Shaping a nanobody against ribosomal protein bS16

How does a binder grip a surface where oily side chains lie among acids, amides and exposed backbone? Covering the oily parts releases water, but each polar group buried along with them needs a new partner. That is the problem posed by this site on bS16, a protein of the small ribosomal subunit from the Terrabacteria group.

The target sequence is: MAVKLRLTRVGKTKQPQYRIVAADARSPRDGRFIEILGQYNPREEPSLINVDNDKIVKWLSEGAQPSERVAKIIKISGAQEQYEAAKAAGK

The binder, a nanobody, starts as: EVQLLESGGGLVQPGGSLRLSCAASGFSGYFHFASWVRQAPGKGPEWVSGINHDGSYTYYADSVKGRFTISRDNSKNTLYLQMNSLRAEDTAVYYCARYAASGTSIYDYEYYRGQGTLVTVSS

Modelled complex:
Amino acid sequence: MAVKLRLTRVGKTKQPQYRIVAADARSPRDGRFIEILGQYNPREEPSLINVDNDKIVKWLSEGAQPSERVAKIIKISGAQEQYEAAKAAGK
Amino acid sequence: EVQLLESGGGLVQPGGSLRLSCAASGFSGYFHFASWVRQAPGKGPEWVSGINHDGSYTYYADSVKGRFTISRDNSKNTLYLQMNSLRAEDTAVYYCARYAASGTSIYDYEYYRGQGTLVTVSS
């Protein structure tokens, strides 16, 4: 059983904005989600990434699998670094 | 070419304070998340603190909470770490680290770390 960290689109067709969410891997890709983790707006300069790193670290420690775009976003946000530091410290 | 230069390290007594700075150059873009990482002699890197793009979220390792304050000045592309109530175990080389981009795509972001500044806390 895997939880996925993925983007859901919330903006207009020409002005895409995304939520980053935790969702059950069995849920439809545009279906219900467990928790909102933040926002991603690719149209800003630089792109806006505003996420809750503590929630992301919690889900990663529980085995959640980020999509390719979310994996890059959480490296930029610092959540990946925080997760790796916590894992090294606490096992 | 992106360069990060840490400064402000030195020798300080236990209970003392230091303020570290990290100046960035070679960026045409805006900084997102930035962090301080330290490495004590003979140990692996230890994440210390982080800050999001506008400073609205700050994050601290449990070992430094209440003693260290991270901040940033985006008009100067500079990251700060105010270290108070220093202890011997805070002795380490301190590095600033961040992702920075030359464009708007998340695929244009690269990871950068400076050369570090030494902090020694000893009587």
């Amino acid at each position: 059983m895997a939880v996925k960290l993925r983007l859901t689109r919330v903006g207009k067709t020409k002005q895409p904005q995304y939520r980053i969410v935790a969702a059950d891997a069995r849920s439809p890709r545009d279906g219900r989600f467990i928790e909102i983790l933040g926002q991603y707006n690719p149209r800003e300069e630089p792109s806006l990434i505003n996420v809750d790193n503590d929630k992301i670290v919690k889900w990663l420690s529980e085995g959640a699998q980020p999509s390719e775009r979310v994996a890059k976003i959480i490296k930029i946000s610092g959540a990946q670094e925080q997760y790796e530091a916590a894992k090294a410290a606490g096992k | 070419e992106v360069q990060l230069l840490e400064s402000g390290g030195g020798l300080v007594q236990p209970g003392g304070s230091l303020r570290l700075s990290c100046a960035a150059s070679g960026f045409s873009g805006y900084f997102h998340f930035a962090s301080w990482v330290r490495q004590a002699p003979g140990k692996g890197p230890e994440w210390v603190s982080g800050i999001n793009h506008d400073g609205s979220y700050t994050y601290y390792a449990d070992s430094v909470k209440g003693r260290f304050t991270i901040s940033r000045d985006n008009s100067k592309n500079t990251l700060y770490l105010q270290m108070n109530s220093l202890r011997a175990e805070d002795t380490a080389v301190y590095y600033c680290a961040r992702y920075a981009a030359s464009g708007t795509s998340i695929y244009d972001y690269e990871y950068y770390r400076g050369q570090g500044t030494l902090v020694t806390v000893s009587s």

Numbering runs sequentially along each chain, with no antibody scheme, and every substitution falls in the binder's loops CDR1, CDR2 and CDR3. All structures here are computed, as are the effects on binding judged from them; nothing is measured.

What happens when three tyrosines change together, Tyr30 to Leu, Tyr59 to Phe and Tyr107 to Ile? On the target, the first rests on Pro46, the second on Asn53, Asp54 and Gln82, and the third grazes Arg69 and Lys72. The round is predicted to diminish binding sharply. No reliable pose emerges, and no one substitution can be blamed.

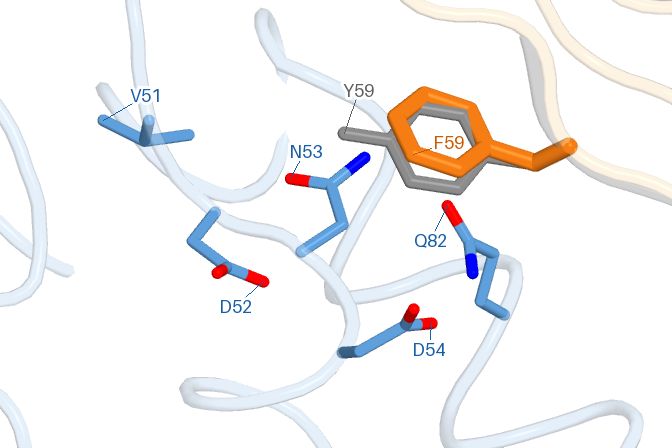
Tyr59 to Phe, overlaid on the earlier pose, with the old side chain gray, the new one orange, and target residues including Asn53, Asp54 and Gln82 blue. In every panel, a dashed line is a polar contact in that particular model; the discussion ignores those that don't recur across predictions.

In CDR3, Thr104 leans on target Glu45 and hydrogen-bonds through its backbone to target Ser47. What does Thr104 to Gly do? It is predicted to be neutral. The backbone bond, which needs no side chain, survives and may be what matters here. The starting design remains the current lead.

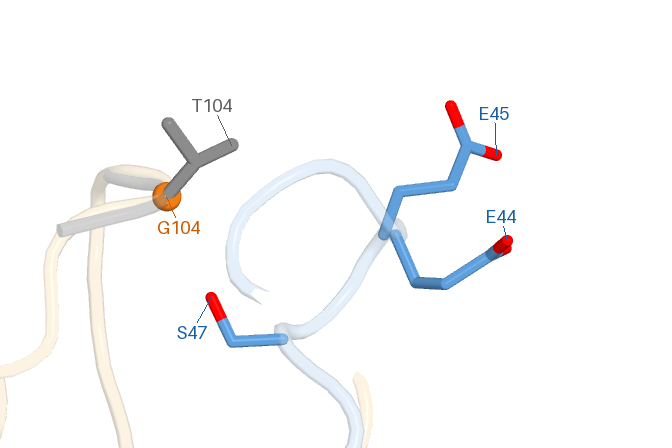
Thr104 to Gly, beside target Glu44, Glu45 and Ser47.

And Thr104 to Tyr, joined by Tyr30 to Arg over target Pro46 and Ser102 to Tyr at a position without steady contact? This too is predicted to be neutral, and is set aside. Tyr104 reaches target Glu44 and hydrogen-bonds to Glu45, Arg30 still covers the proline, and Tyr102 finds no partner. The added contacts bring no evident net gain.

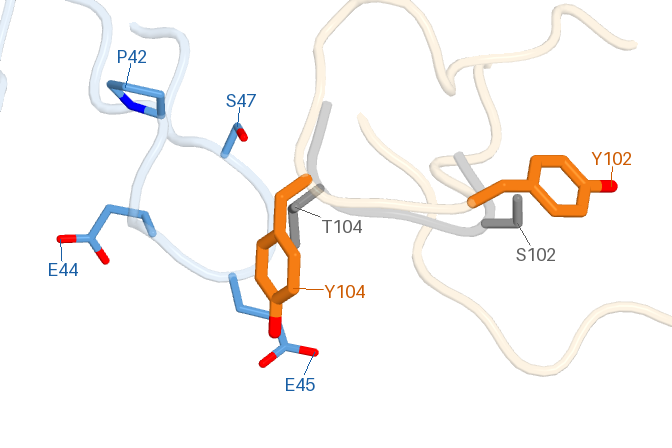
Thr104 to Tyr and Ser102 to Tyr, with target Glu44, Glu45 and Ser47.

Ser35, in CDR1, hydrogen-bonds to target Glu81. How does Ser35 to His fare? Predicted binding hardly moves, so serine stays. Histidine gives up that bond and settles against target Gly78, while binder Tyr59 and Tyr109 gain bonds to the target backbone, perhaps an even trade.

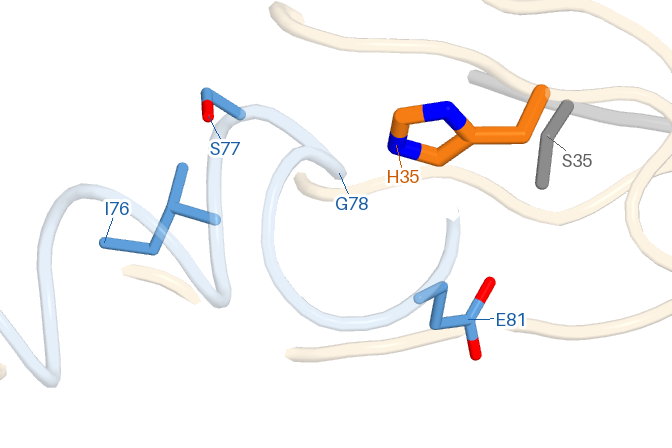
Ser35 to His, near target Gly78 and Glu81.

What about Tyr99 to Gly, where a CDR3 ring lies on the target helix at Lys75 and Ile76? The substitution is predicted to be strongly deleterious, and the binder cannot be placed with confidence. Glycine probably both uncovers the helix and loosens the loop.

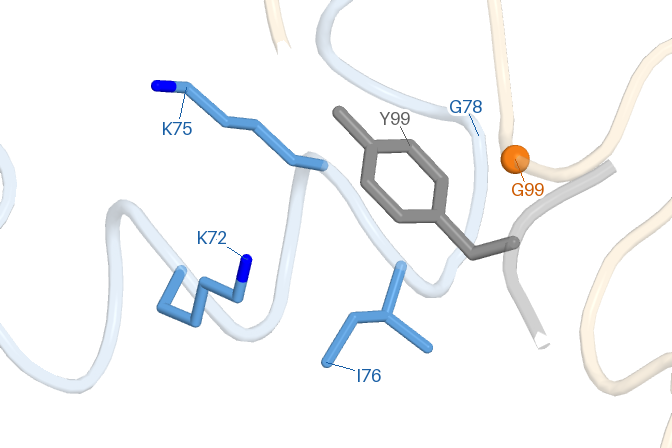
Tyr99 to Gly, overlaid on the earlier pose near target Lys75 and Ile76.

Phe33, in CDR1, covers target Ser77 and Gly78, while Tyr107 only brushes target Arg69 and Lys72, and Tyr111 target Glu81. What follows from Phe33 to Ile, Tyr107 to Phe and Tyr111 to Arg? Together they are predicted to diminish binding greatly, leaving no dependable pose. Losing the ring at 33 is one possible cause.

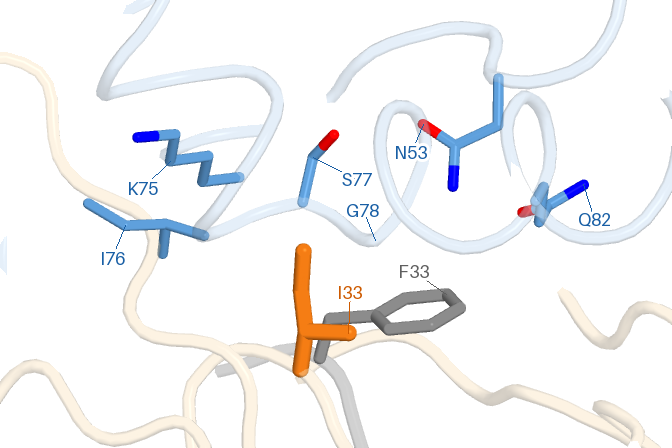
Phe33 to Ile, overlaid on the earlier pose near target Ser77 and Gly78.

Suppose Tyr107 to Phe comes instead with Phe33 to Met and Tyr59 to Ile, replacing the rings on target Ser77 and Gly78 and on Asn53, Asp54 and Gln82? Again the round is predicted to be highly deleterious, with the pose uncertain. Flexible or branched chains may be poor substitutes for flat rings, though their effects cannot be separated.

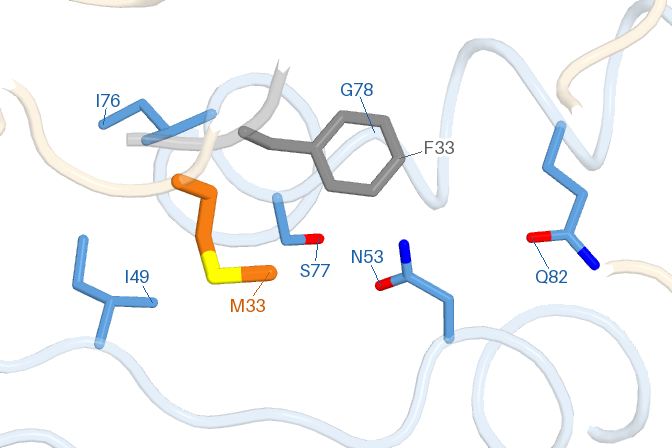
Phe33 to Met, with target Ser77, Gly78 and Gln82.

What of Phe33 to Tyr alone, over the same target Ser77 and Gly78? It is predicted to boost binding greatly, and this variant becomes the current lead. The ring keeps its seat, and the new hydroxyl hydrogen-bonds to target Glu81 and Gln82. Tyrosine seems to satisfy polar neighbours at no cost in packing.

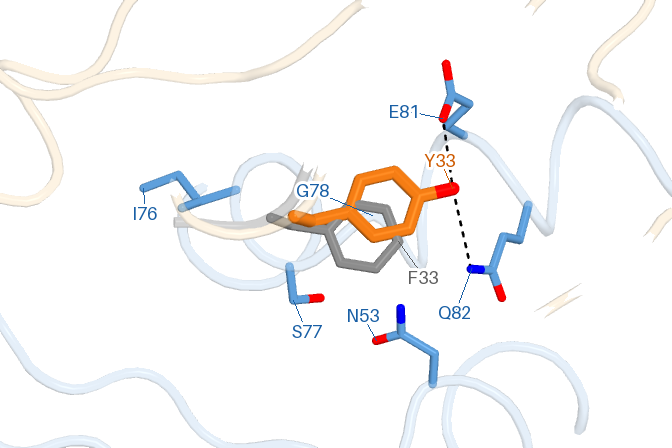
Phe33 to Tyr, with target Ser77, Gly78, Glu81 and Gln82.

Tyr109, in CDR3, sits against target Ile76. How does the site respond to Tyr109 to Trp? The substitution is predicted to diminish binding severely. The double ring may be too bulky, but there is no trustworthy pose to confirm it.

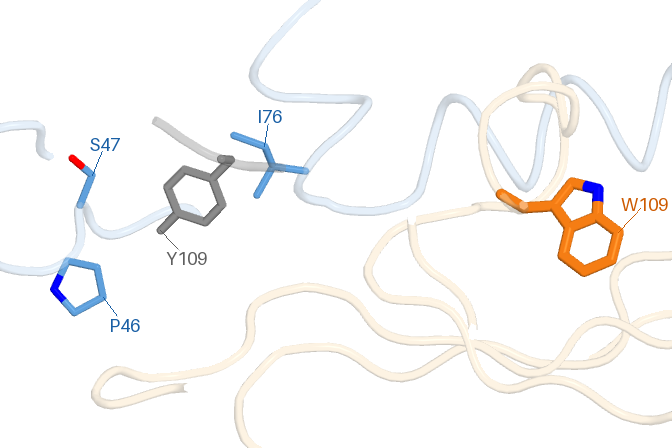
Tyr109 to Trp, overlaid on the earlier pose near target Ser47 and Ile76.

Now take Tyr99 to Leu and Tyr109 to Leu, whose rings between them cover target Lys75 and Ile76, plus Tyr57 to Phe, which skims target Asn50 and Val51. Which way does it go? The combination is predicted to be deleterious. Both leucines hold target Ile76 and Phe57 meets target Asn50, but position 99 loses Lys75 and binder His32 loses its bond to target Ser47. Leucine may lack the reach of a ring.

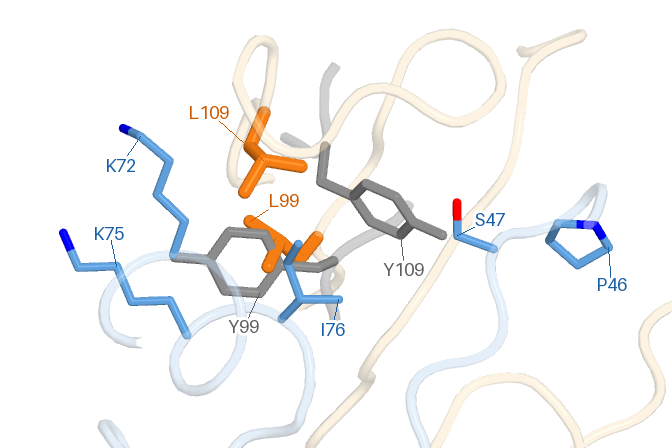
Tyr99 to Leu and Tyr109 to Leu, with target Lys75 and Ile76.

Ile106, in CDR3, nestles among target Tyr40, Arg69, Lys72, Ile73 and Ile76. What does Ile106 to Gly bring? It is predicted to diminish binding. Glycine merely grazes target Ser47, and binder Thr104 loses its contacts too, suggesting that isoleucine both fills an oily patch and steadies the loop.

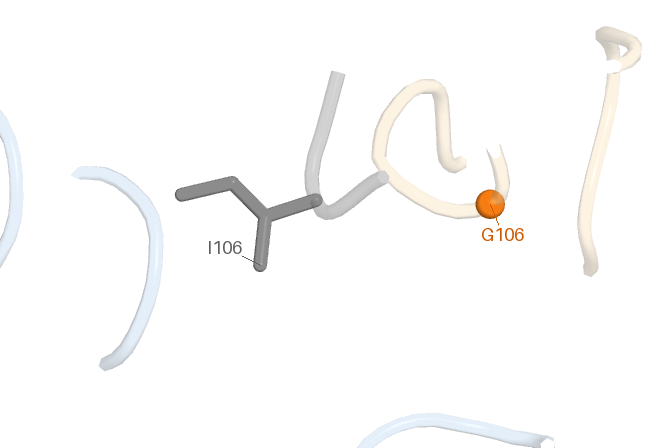
Ile106 to Gly, with the old binder overlaid on the new pose.

How about Tyr30 to Arg, His53 to Tyr and Thr104 to Gly, at positions touching target Pro46, Asn50 and Glu45 respectively? The set is predicted to be neutral and is not kept. Arg30 adds a salt bridge to target Glu44, Tyr53 extends to target Leu48, and Gly104 retains the backbone bond. A salt bridge competing with water may be worth little.

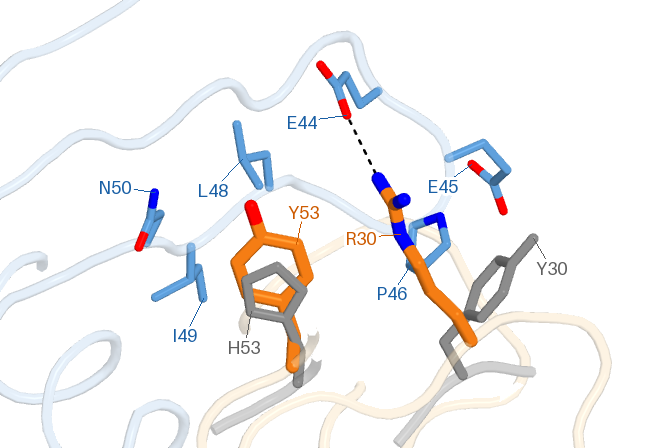
His53 to Tyr and Tyr30 to Arg, with target Glu44, Pro46, Leu48 and Asn50.

Tyr59, in CDR2, spans target Asn53, Asp54 and Gln82. What does Tyr59 to His do by itself? It is predicted to be strongly deleterious. Histidine hydrogen-bonds to Gln82 but abandons the other two, and the salt bridge from binder Asp62 to target Lys91 disappears. One bond apparently cannot replace broad coverage.

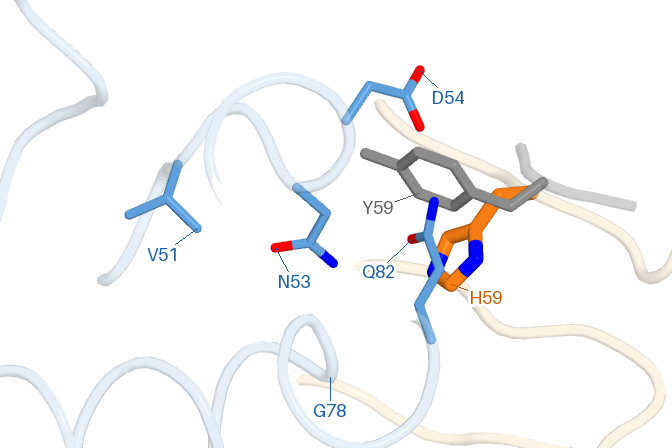
Tyr59 to His, with target Asn53, Asp54 and Gln82.

His32, in CDR1, bonds to the target backbone at Ser47 and touches Ile49 and Ile76. What if His32 to Met accompanies Tyr33 to Gln, beside target Glu81 and Gln82, and Tyr109 to Phe, on target Ile76? The round is predicted to diminish binding steeply, and yields no credible pose. Two rings and several polar groups change at once, so the cause stays open.

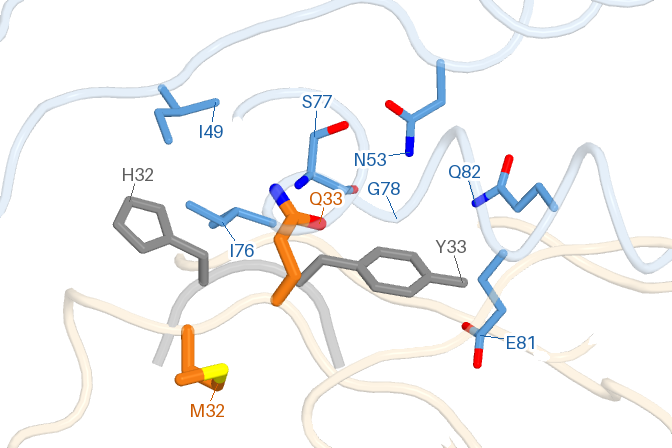
Tyr33 to Gln and His32 to Met, overlaid on the earlier pose near target Ile49, Ile76 and Glu81.

And His32 to Tyr at that same spot, with Thr104 to Tyr against target Glu45 and Tyr107 to Gly, where the ring skirts target Glu68, Arg69 and Lys72? This is predicted to be beneficial, and all three enter the current lead. Tyr32 keeps histidine's contacts, and Tyr104 hydrogen-bonds to Glu45 while losing its backbone bond to Ser47. In CDR2, His53 now bonds to the backbone of target Ile49, and Tyr57 settles on target Val51 and Asp52. The binder may sit more snugly overall, but no single substitution can claim the credit.

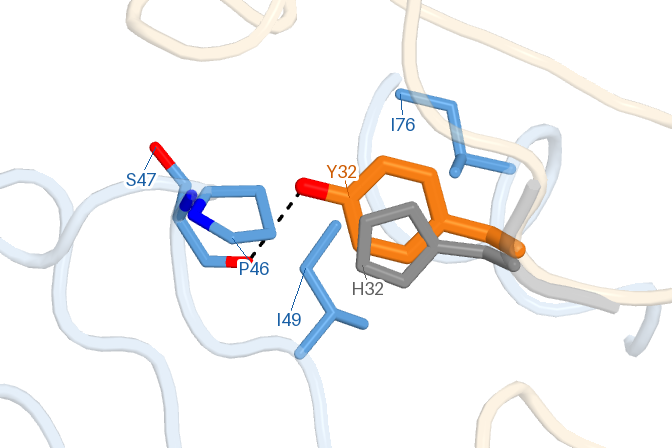
His32 to Tyr, with target Ser47, Ile49 and Ile76.

Binder Asn52, in CDR2, scarcely reaches target Asn50. What comes of Asn52 to His? It is predicted to be very deleterious. Histidine gains bonds to target Asn53 and the Ser77 backbone, yet binder Tyr33, His53 and Tyr57 each lose a contact. The larger side chain probably displaces its neighbours.

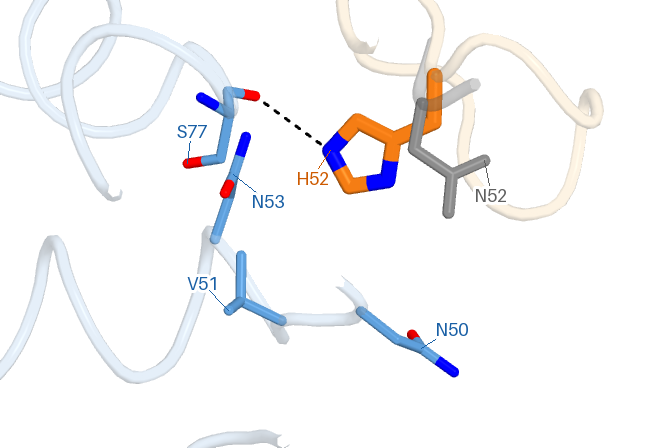
Asn52 to His, with target Asn50, Asn53 and Ser77.

Phe31 has no steady partner, Tyr32 holds target Ser47, Ile49 and Ile76, and Tyr109 covers target Lys75 and Ile76. What do Phe31 to Tyr, Tyr32 to His and Tyr109 to Leu do together? They are predicted to diminish binding sharply. Leu109 keeps its contacts, but neither Tyr31 nor His32 engages, and binder His53 and Tyr57 lose contacts. Histidine served at 32 in earlier leads, so its detachment likely depends on context.

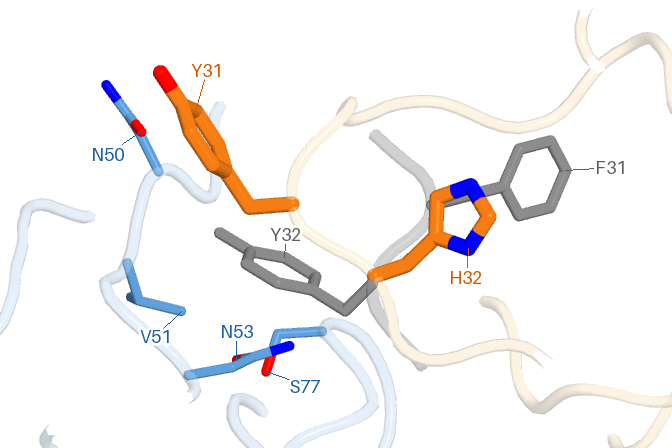
Tyr32 to His and Phe31 to Tyr, with the old binder overlaid on the new pose near target Asn50, Val51 and Asn53.

What about Tyr57 to Ile, where the ring lies on the target strand at Val51 and Asp52? The substitution is predicted to be deleterious. Isoleucine makes no lasting contact, and binder His53 and Tyr59 lose their bonds to the target backbone. The ring plausibly helps seat all of CDR2.

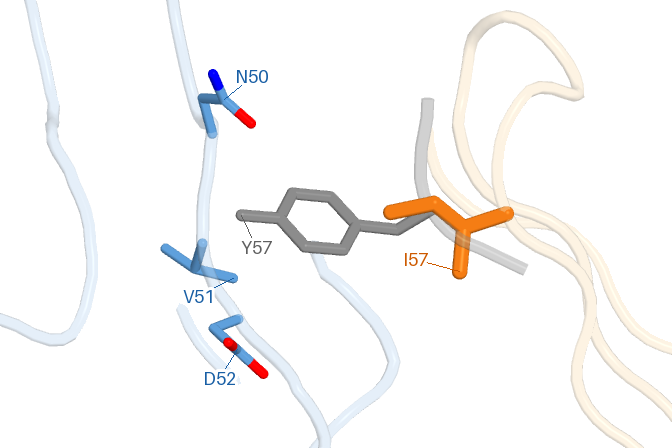
Tyr57 to Ile, with target Asn50, Val51 and Asp52.

Tyr30 touches target Pro46, Tyr33 bonds to target Glu81 and Gln82, and Tyr104 to target Glu45. How do Tyr30 to Arg, Tyr33 to Leu and Tyr104 to Arg fare? They are predicted to diminish binding greatly, with no convincing pose. Since Arg30 appears in neutral rounds, suspicion falls on the other two.

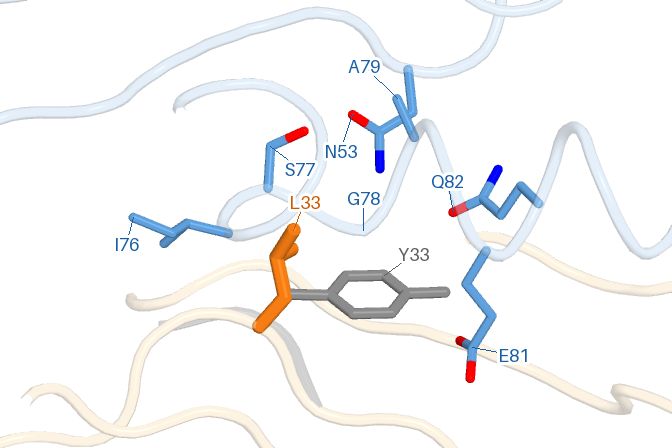
Tyr33 to Leu, overlaid on the earlier pose near target Ser77, Glu81 and Gln82.

The best design therefore carries His32 to Tyr, Phe33 to Tyr, Thr104 to Tyr and Tyr107 to Gly. It is predicted to bind far better than the start, although its modelled interface is only moderately confident.

Its sequence is: EVQLLESGGGLVQPGGSLRLSCAASGFSGYFYYASWVRQAPGKGPEWVSGINHDGSYTYYADSVKGRFTISRDNSKNTLYLQMNSLRAEDTAVYYCARYAASGYSIGDYEYYRGQGTLVTVSS

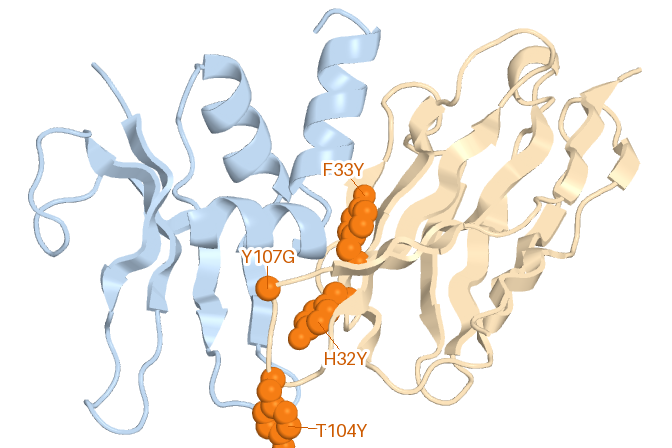
The final complex, with the target pale blue, the binder pale orange, and side chains that differ from the start as orange spheres.

So what does this target want? The predictions favor rings that pack while offering polar partners. The clearest case is binder Tyr33, lying on target Ser77 and Gly78 and bonding to Glu81 and Gln82. They also favor tyrosines at binder positions 57 and 59 along target Val51 to Asp54, and an oily Ile106 with tyrosines at 32, 99 and 109 around the target helix bearing Ile76. Binder positions 30 and 104 appear more tolerant. The predictions argue against glycine at 99 or 106, extra bulk at 52 or 109, and any new hydrogen bond bought by giving up broad packing.